# Substitutions in an antibody Fv against a carrier domain-containing protein

## The starting design

The starting design was an antibody Fv directed at a carrier domain-containing protein from Alphaproteobacteria. None of these antibodies was made or tested, so every structure and outcome is a prediction.

Target sequence: MTQDNTEMYNQICEILKTHSKVDVKITPQTLIATDLAIDSVEMFDLVMEIEEQYDISFPLEEASDIDTVQSLVNIIERLTNV

Starting design: VH: QVQLQESGPGLVKPSETLSLTCTVSGFTSSNPRSHWVRQAPGKGLEWLGVINNKGNVEYNTPFTSRLTISVDTSKNQFSLKLSSVTAADTAVYYCARREPFSPEHWGQGTLVTVSS VL: EIVLTQSPDFQSVTPKEKVTITCRASQSVLLSLHWYQQKPDQSPKLLIKHASKLESGIPSRFSGSGSGTDFTLTINSLEAEDAATYYCQQRLEYRWTFGQGTKLEIK

Predicted structure:
């Protein structure tokens, strides 16, 4: 995790907490769907909130690349930089 | 909290460059997207473009040859330059900003009149 | 290029009535359709985000629906303070597009 990702990582963890069905410690290696119990409907709502918060356009094909919290942060960082 | 204020000349001569600055005060993050929108008198809203703090821009297509948006992160400012103006560029110009975990904010708008 | 077409352009309405404004996109914007209110001499104010999500502080008489190309803003019991111009907006691919606007006046 780079220094450029630290603020974004914390912001994404805050969003994930509002969508998670469980209260667990979130780490970069946390699996979003399984460890946070975020199903496909909630994942769609999560992506919409991320698009809202960062004013980005999140392509549907990128959603299949999400597994860990770190992978989500990396995608969002790239999309905010375009 | 967060406030946006447009500033710049209210009168610009035809063929010259319209130049505006939006100053952002209050708490901000490192990931804002900053927009310019204008509205001709009695008309609708027209998006001009957006910039992020990395300086990456997206412009509305009709303006690509005349429009420059820039950012000065040390002053928490972003700016608009529109070259070769005509009377059709007379409008209220708004700045707007979107940031994580913050409401969307708009400036109050500033009227720029293009007239001889 | 995405074009948003609102209907009607103008409507004169009585307080307490239900008002419906439509927005049609020239191609799918999925759920990336947002609604703004603008009162005379004021900046635009976000009302509804992502088709149906009410912005914080906005009265519950405002609601939105739709997806893809056809969207609706509803004001269930119009208040006098709702006299304004309403714009739909899309945000795909880092670009904003506004509809032409719908002006509501109170009789």
């Amino acid at each position: 995790m780079t220094q450029d990702n630290t603020e974004m990582y914390n912001q994404i963890c805050e969003i994930l907490k509002t969508h998670s069905k469980v209260d667990v410690k979130i780490t970069p290696q946390t699996l979003i769907a399984t460890d946070l119990a975020i199903d496909s409907v909630e994942m769609f709502d999560l992506v919409m909130e991320i698009e809202e918060q960062y004013d980005i356009s999140f392509p549907l094909e990128e959603a299949s690349d999400i597994d860990t919290v770190q992978s989500l942060v990396n995608i969002i960082e790239r999309l905010t930089n375009v | 909290q967060v406030q946006l204020q447009e500033s710049g000349p209210g009168l610009v001569k035809p063929s010259e460059t319209l130049s505006l600055t939006c100053t952002v005060s209050g708490f901000t993050s490192s990931n804002p997207r900053s927009h310019w929108v204008r509205q001709a008198p009695g008309k609708g809203l027209e998006w001009l473009g957006v910039i992020n703090n990395k300086g990456n821009v997206e412009y509305n297509t009709p303006f690509t040859s005349r429009l420059t948006i820039s950012v000065d992160t040390s002053k928490n400012q972003f700016s608009l330059k529109l070259s070769s103006v005509t009377a059709a560029d007379t409008a209220v110009y708004y700045c707007a900003r979107r940031e994580p975990f913050s409401p969307e904010h708009w400036g109050q708008g500033t009227l720029v009149t293009v007239s001889s | 290029e995405i074009v948003l077409t609102q209907s009607p352009d103008f409507q004169s309405v009585t307080p307490k009535e239900k008002v419906t404004i439509t927005c049609r996109a020239s191609q799918s914007v999925l759920l990336s359709l947002h609604w703004y209110q603008q009162k005379p001499d004021q900046s635009p104010k976000l009302l509804i985000k992502h088709a149906s999500k009410l912005e914080s502080g906005i009265p519950s008489r405002f609601s939105g629906s739709g997806s893809g190309t056809d969207f609706t803003l509803t004001i269930n019991s119009l208040e006098a303070e709702d006299a304004a111009t309403y714009y739909c907006q899309q945000r795909l691919e880092y670009r904003w597009t506004f509809g032409q606007g719908t002006k509501l006046e109170i009789k």

Residues are numbered sequentially along each chain, not by an antibody numbering scheme.

The Fv sat over an acidic stretch where a target helix runs into a loop. Heavy-chain R33, H35 and R98 converged on target D55 in that loop. To one side, heavy-chain S30, N31, P100 and F101 met a helical surface formed by target E7, Q11, I15, Q53 and Y54. To the other, CDR-H2 reached the target's C-terminal T80, N81 and V82. The light chain lay against target M48, E52 and the loop around S57.

## Trial 1: heavy-chain N52D

Heavy-chain N52D ranked worse than the starting design, which remained the current lead. The asparagine had hydrogen-bonded to the backbone of target T80. The variant could not be placed reliably, so the cause is uncertain, though an added negative charge may suit this acidic target poorly.

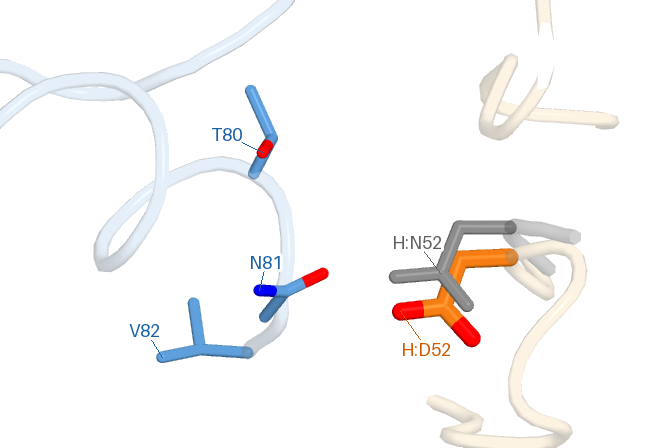
Heavy-chain N52D laid onto the earlier design's pose, with the old side chain gray, the new one orange, and target T80, N81 and V82 blue. Throughout, dashed lines are the polar contacts of just the one model drawn; the description keeps to bonds found in a majority of the models.

## Trial 2: heavy-chain N56W

The calculation disfavored heavy-chain N56W. In CDR-H2, the asparagine had hydrogen-bonded to the backbone of target N81 and rested against V82. Tryptophan may be too large for this spot, but no dependable structure emerged to confirm that.

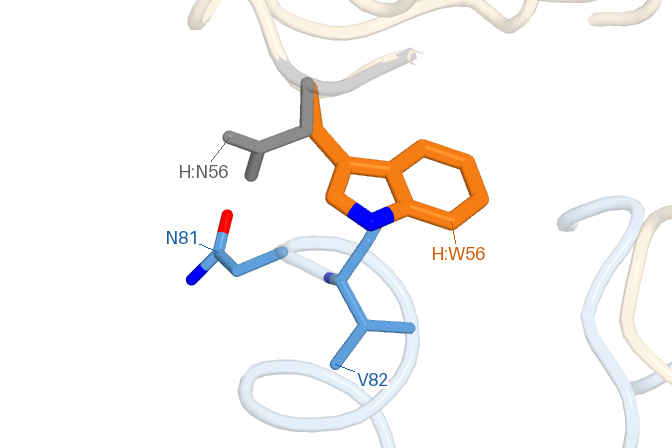
Heavy-chain N56W laid onto the earlier design's pose, beside target N81 and V82.

## Trial 3: light-chain K53L

Light-chain K53L ranked about level with the current lead and was not kept. Lysine and leucine alike only grazed target M48 from CDR-L2, so the hydrophobic replacement apparently found little surface to bury.

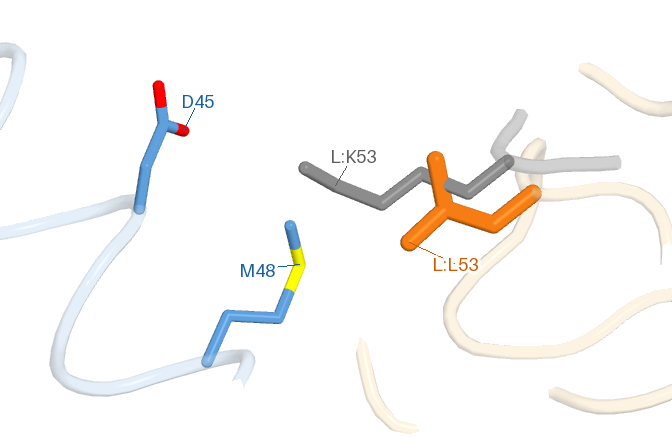
Light-chain K53L near target D45 and M48.

## Trial 4: heavy-chain R98Y

Heavy-chain R98Y was expected neither to help nor to hurt, and was set aside. This CDR-H3 arginine had formed salt bridges with target E52 and D55. Tyrosine gave those up, but hydrogen-bonded to the backbone of target E52 and Q53 and lay against Q53, Y54 and D55. Light-chain R91 also gained a salt bridge to target D55, so gains and losses may have cancelled.

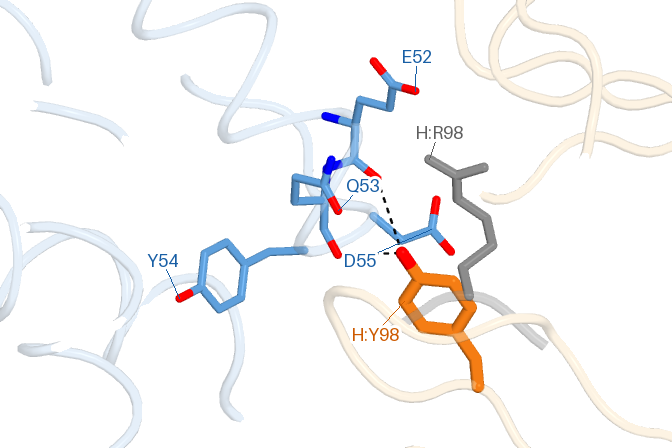
Heavy-chain R98Y with target E52, Q53, Y54 and D55.

## Trial 5: heavy-chain S30R + N56M

Together, heavy-chain S30R + N56M ranked far worse. The pair replaced a serine hydrogen-bonded to target E7 and an asparagine bonded to the backbone of target N81. Disturbing both flanks at once may have been costly, but the variant had no trustworthy pose, and neither substitution can be blamed alone.

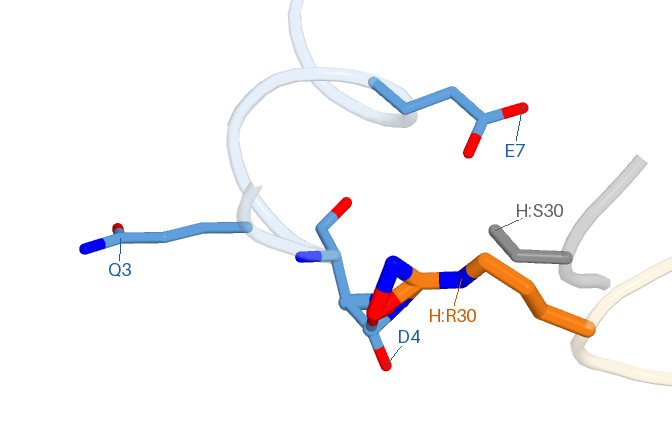
Heavy-chain S30R near target Q3, D4 and E7.

## Trial 6: heavy-chain R33L

Heavy-chain R33L was predicted to diminish binding sharply. From CDR-H1, the arginine had hydrogen-bonded to the backbone of target D55, L79 and T80, linking the central loop to the C-terminal helix. The variant's placement was uncertain, but a short, nonpolar leucine side chain cannot make such bonds, which probably explains the loss.

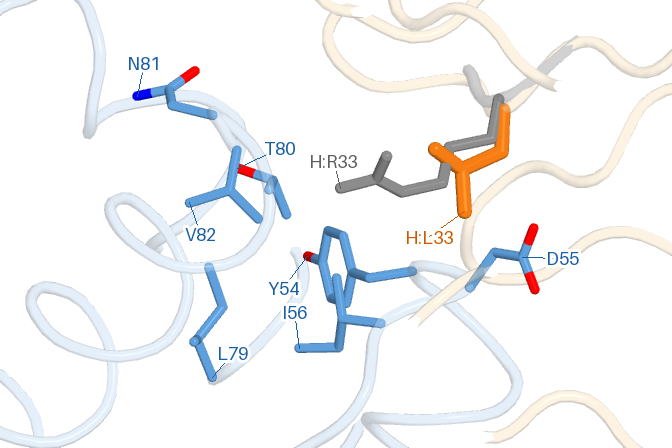
Heavy-chain R33L laid onto the earlier design's pose, among target residues including D55, L79 and T80.

## Trial 7: light-chain Y94L

With light-chain Y94L the ranking hardly moved, and the starting design stayed in place. Leucine preserved this CDR-L3 position's packing against target I56 and V82, while losing contact with S57 and a hydrogen bond to the L79 backbone. The tyrosine's ring and hydroxyl therefore seemed dispensable.

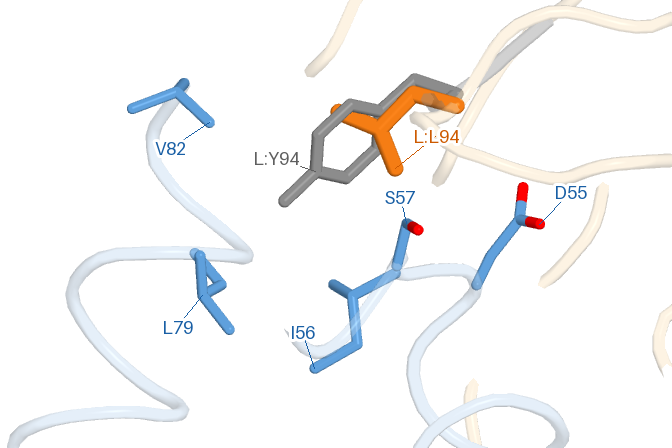
Light-chain Y94L with target I56, S57, L79 and V82.

## Trial 8: heavy-chain N31F

Heavy-chain N31F ranked far better and became the current lead. Asparagine had touched only target Y54, whereas phenylalanine also lay against D4, E7, M8 and Q11 on the target's first helix. A broad ring can cover methionine, tyrosine and the carbon portions of polar side chains, and this added burial probably drove the gain. Nearby, heavy-chain R33 acquired a salt bridge with target D55 and lost its bond to the L79 backbone.

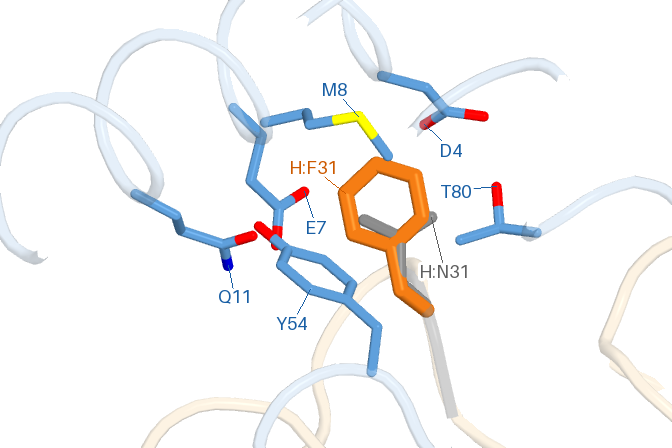
Heavy-chain N31F with target D4, E7, M8, Q11 and Y54.

## Trial 9: light-chain E93Q

The calculation was indifferent to light-chain E93Q, which was not carried forward. Both residues hydrogen-bonded to target S57 through their own backbone, which may be why removing the side chain's charge mattered so little.

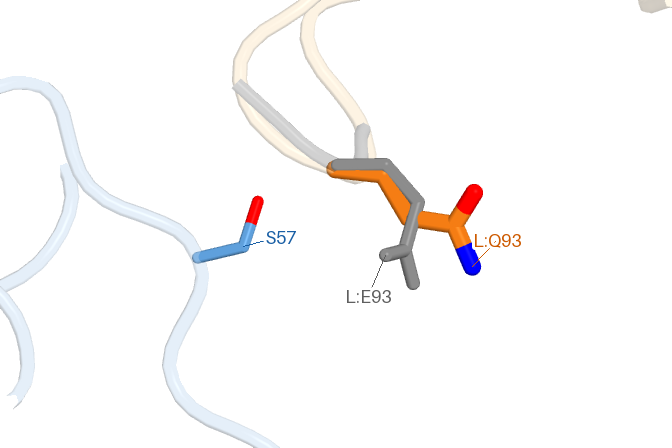
Light-chain E93Q beside target S57.

## Trial 10: heavy-chain F101A

Heavy-chain F101A was expected to hurt badly. The CDR-H3 phenylalanine had pressed against target Q11, I15 and Q53. Alanine retained the backbone hydrogen bond to target Q53 but none of the packing, suggesting that the ring supplied most of this position's value.

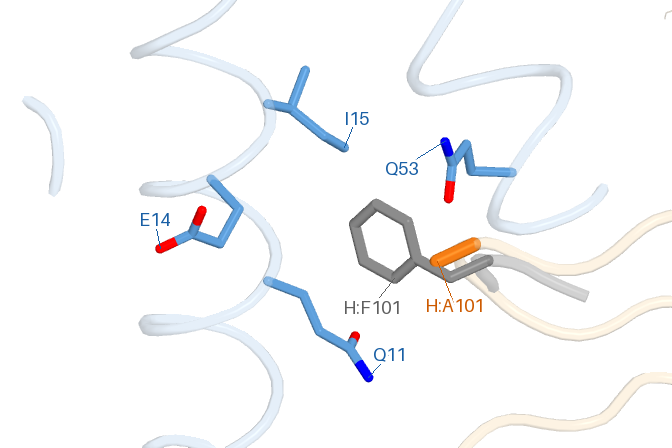
Heavy-chain F101A with target Q11, E14, I15 and Q53.

## Trial 11: heavy-chain R98K

The calculation favored heavy-chain R98K, and it joined N31F in the current lead. Lysine lost arginine's salt bridges to target E52 and D55, hydrogen-bonded to the backbone of Q53 instead of E52, and packed against Q53 and D55. Meanwhile, light-chain H50 gained a hydrogen bond to target E51, and light-chain R91 a salt bridge to target D55.

The slimmer side chain may have let its neighbors settle more favorably. However, the same light-chain salt bridge had appeared with heavy-chain R98Y without a net benefit, so it cannot be the whole explanation.

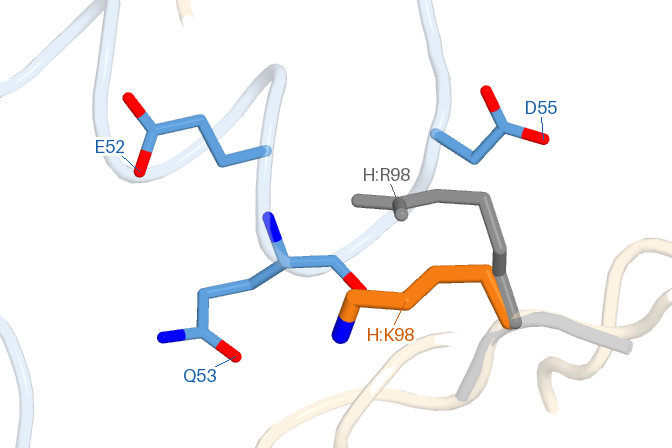
Heavy-chain R98K with target E52, Q53 and D55.

## Trial 12: light-chain Y94K + W96R

Light-chain Y94K + W96R was predicted to boost binding, and both substitutions entered the current lead. The tryptophan had only skimmed target D55, whereas arginine formed a salt bridge with it and hydrogen-bonded to its backbone. The lysine gave up tyrosine's contacts with target I56 and L79 and just brushed V82.

Another positive partner for the aspartate is a plausible source of the gain. Neither substitution was tried alone, however, so the credit belongs to the pair.

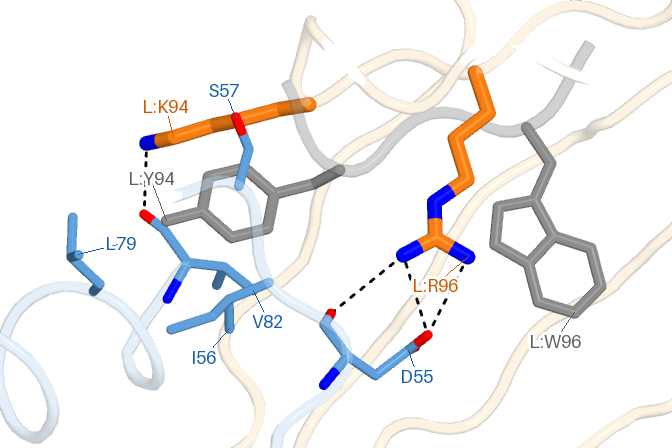
Light-chain Y94K + W96R with target D55, I56, S57, L79 and V82.

## Trial 13: heavy-chain F31Y

Heavy-chain F31Y ranked about the same as the current lead, so phenylalanine stayed. Tyrosine still packed against target E7, M8 and Y54, and traded packing on D4 and Q11 for a hydrogen bond to the D4 backbone. The aromatic ring appeared to be what counted, with the hydroxyl adding no net advantage.

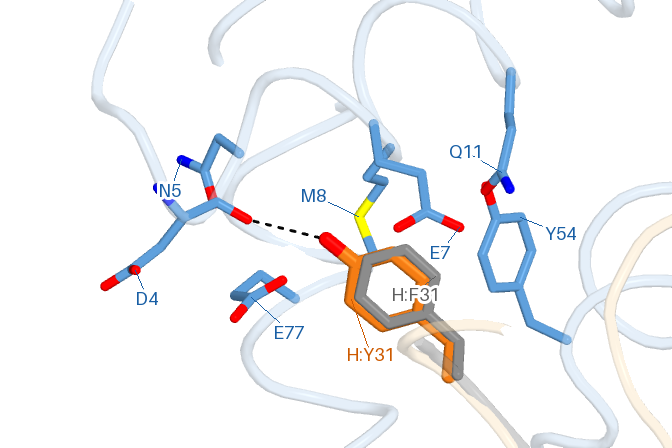
Heavy-chain F31Y among target residues including D4, E7, M8, Q11 and Y54.

## Trial 14: heavy-chain N52S + N56Y

Predicted binding was essentially unchanged by heavy-chain N52S + N56Y, and the pair was dropped. The asparagines' hydrogen bonds to the backbone of target T80 and N81 disappeared. Serine made only glancing contact, while tyrosine leaned on target N81.

Those bonds thus seemed inessential, at least in this design. The earlier setbacks with heavy-chain N52D and N56W may have owed more to aspartate's charge and tryptophan's particular bulk.

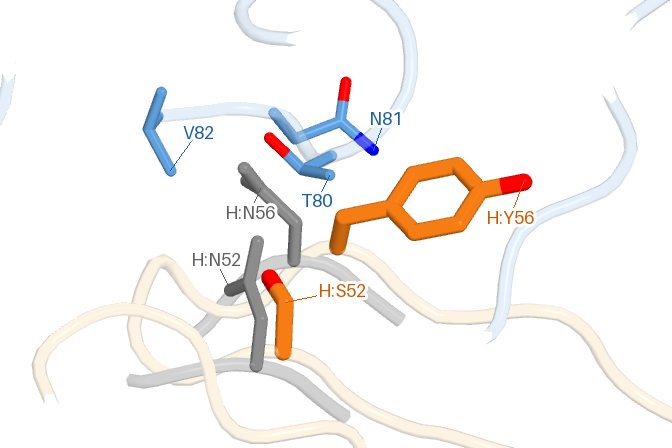
Heavy-chain N52S + N56Y with target T80, N81 and V82.

## Trial 15: heavy-chain S29L + P100Y

Heavy-chain S29L + P100Y was neither favored nor disfavored, leaving the current lead as it was. Leucine found no lasting contact with the target. Tyrosine extended proline's packing on target Y54 to Q11 and Q53, but neighboring heavy-chain F101 lost its packing on target Q11, I15 and Q53. The adjacent rings may have competed for one surface.

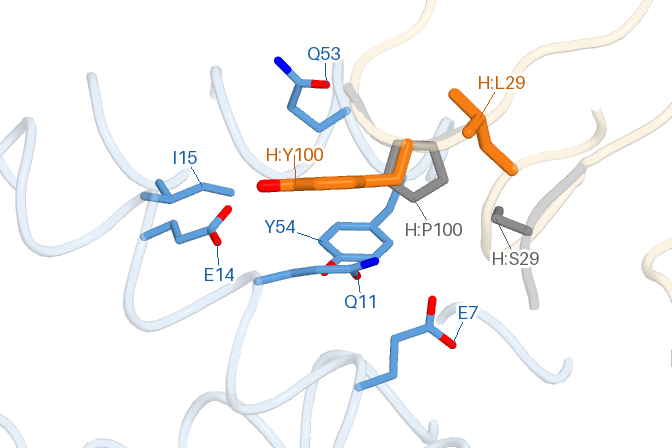
Heavy-chain S29L + P100Y with target E7, Q11, I15, Q53 and Y54.

## Trial 16: light-chain K53N

Light-chain K53N made no appreciable difference to the ranking and was not adopted. In the current lead, the lysine formed a salt bridge with target E52, and asparagine replaced it with a hydrogen bond. A neutral polar contact apparently served about as well.

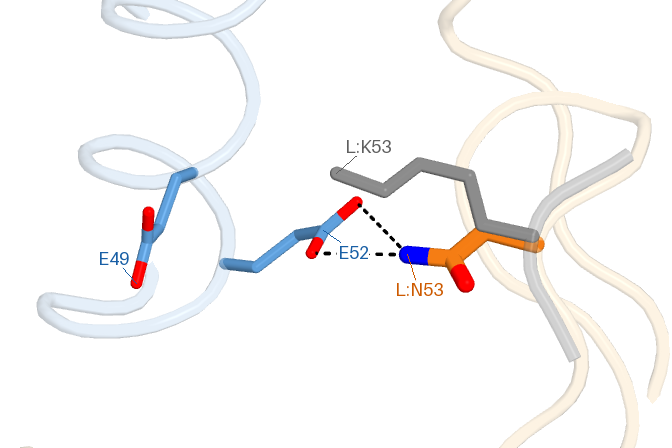
Light-chain K53N near target E49 and E52.

## The final design

The best design combined heavy-chain N31F + R98K with light-chain Y94K + W96R. It ranked far better than the starting design, and its interface was predicted with confidence.

Final design: VH: QVQLQESGPGLVKPSETLSLTCTVSGFTSSFPRSHWVRQAPGKGLEWLGVINNKGNVEYNTPFTSRLTISVDTSKNQFSLKLSSVTAADTAVYYCARKEPFSPEHWGQGTLVTVSS VL: EIVLTQSPDFQSVTPKEKVTITCRASQSVLLSLHWYQQKPDQSPKLLIKHASKLESGIPSRFSGSGSGTDFTLTINSLEAEDAATYYCQQRLEKRRTFGQGTKLEIK

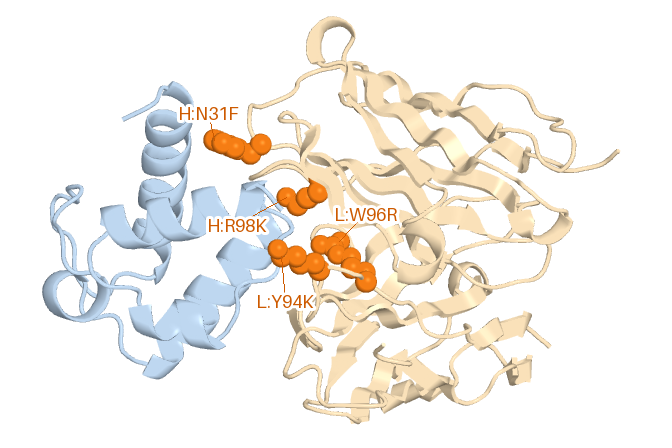
The whole final complex, with the target pale blue, the binder pale orange, and side chains that differ from the start as orange spheres.

## What this target wants from a binder

The predictions favored aromatic side chains against the helical surface around target M8, Q11, I15 and Y54. Phenylalanine or tyrosine suited heavy-chain position 31, and phenylalanine suited heavy-chain position 101. A further ring at heavy-chain position 100, tried within a pair, brought no net gain.

Around target D55, they favored positive charges and hydrogen-bond donors: heavy-chain R33 and H35, light-chain R91, and light-chain R96 as introduced with K94. At heavy-chain position 98, lysine was preferred to arginine. Light-chain positions 53, 93 and 94 tolerated the changes tried.

The substitutions to avoid, by these predictions, were stripping the ring from heavy-chain F101, replacing heavy-chain R33 with leucine, and combining heavy-chain S30R + N56M. Facing the target's C-terminus, heavy-chain position 52 fared best when small and uncharged, while heavy-chain position 56 accepted asparagine, or tyrosine alongside S52, but was disfavored as tryptophan.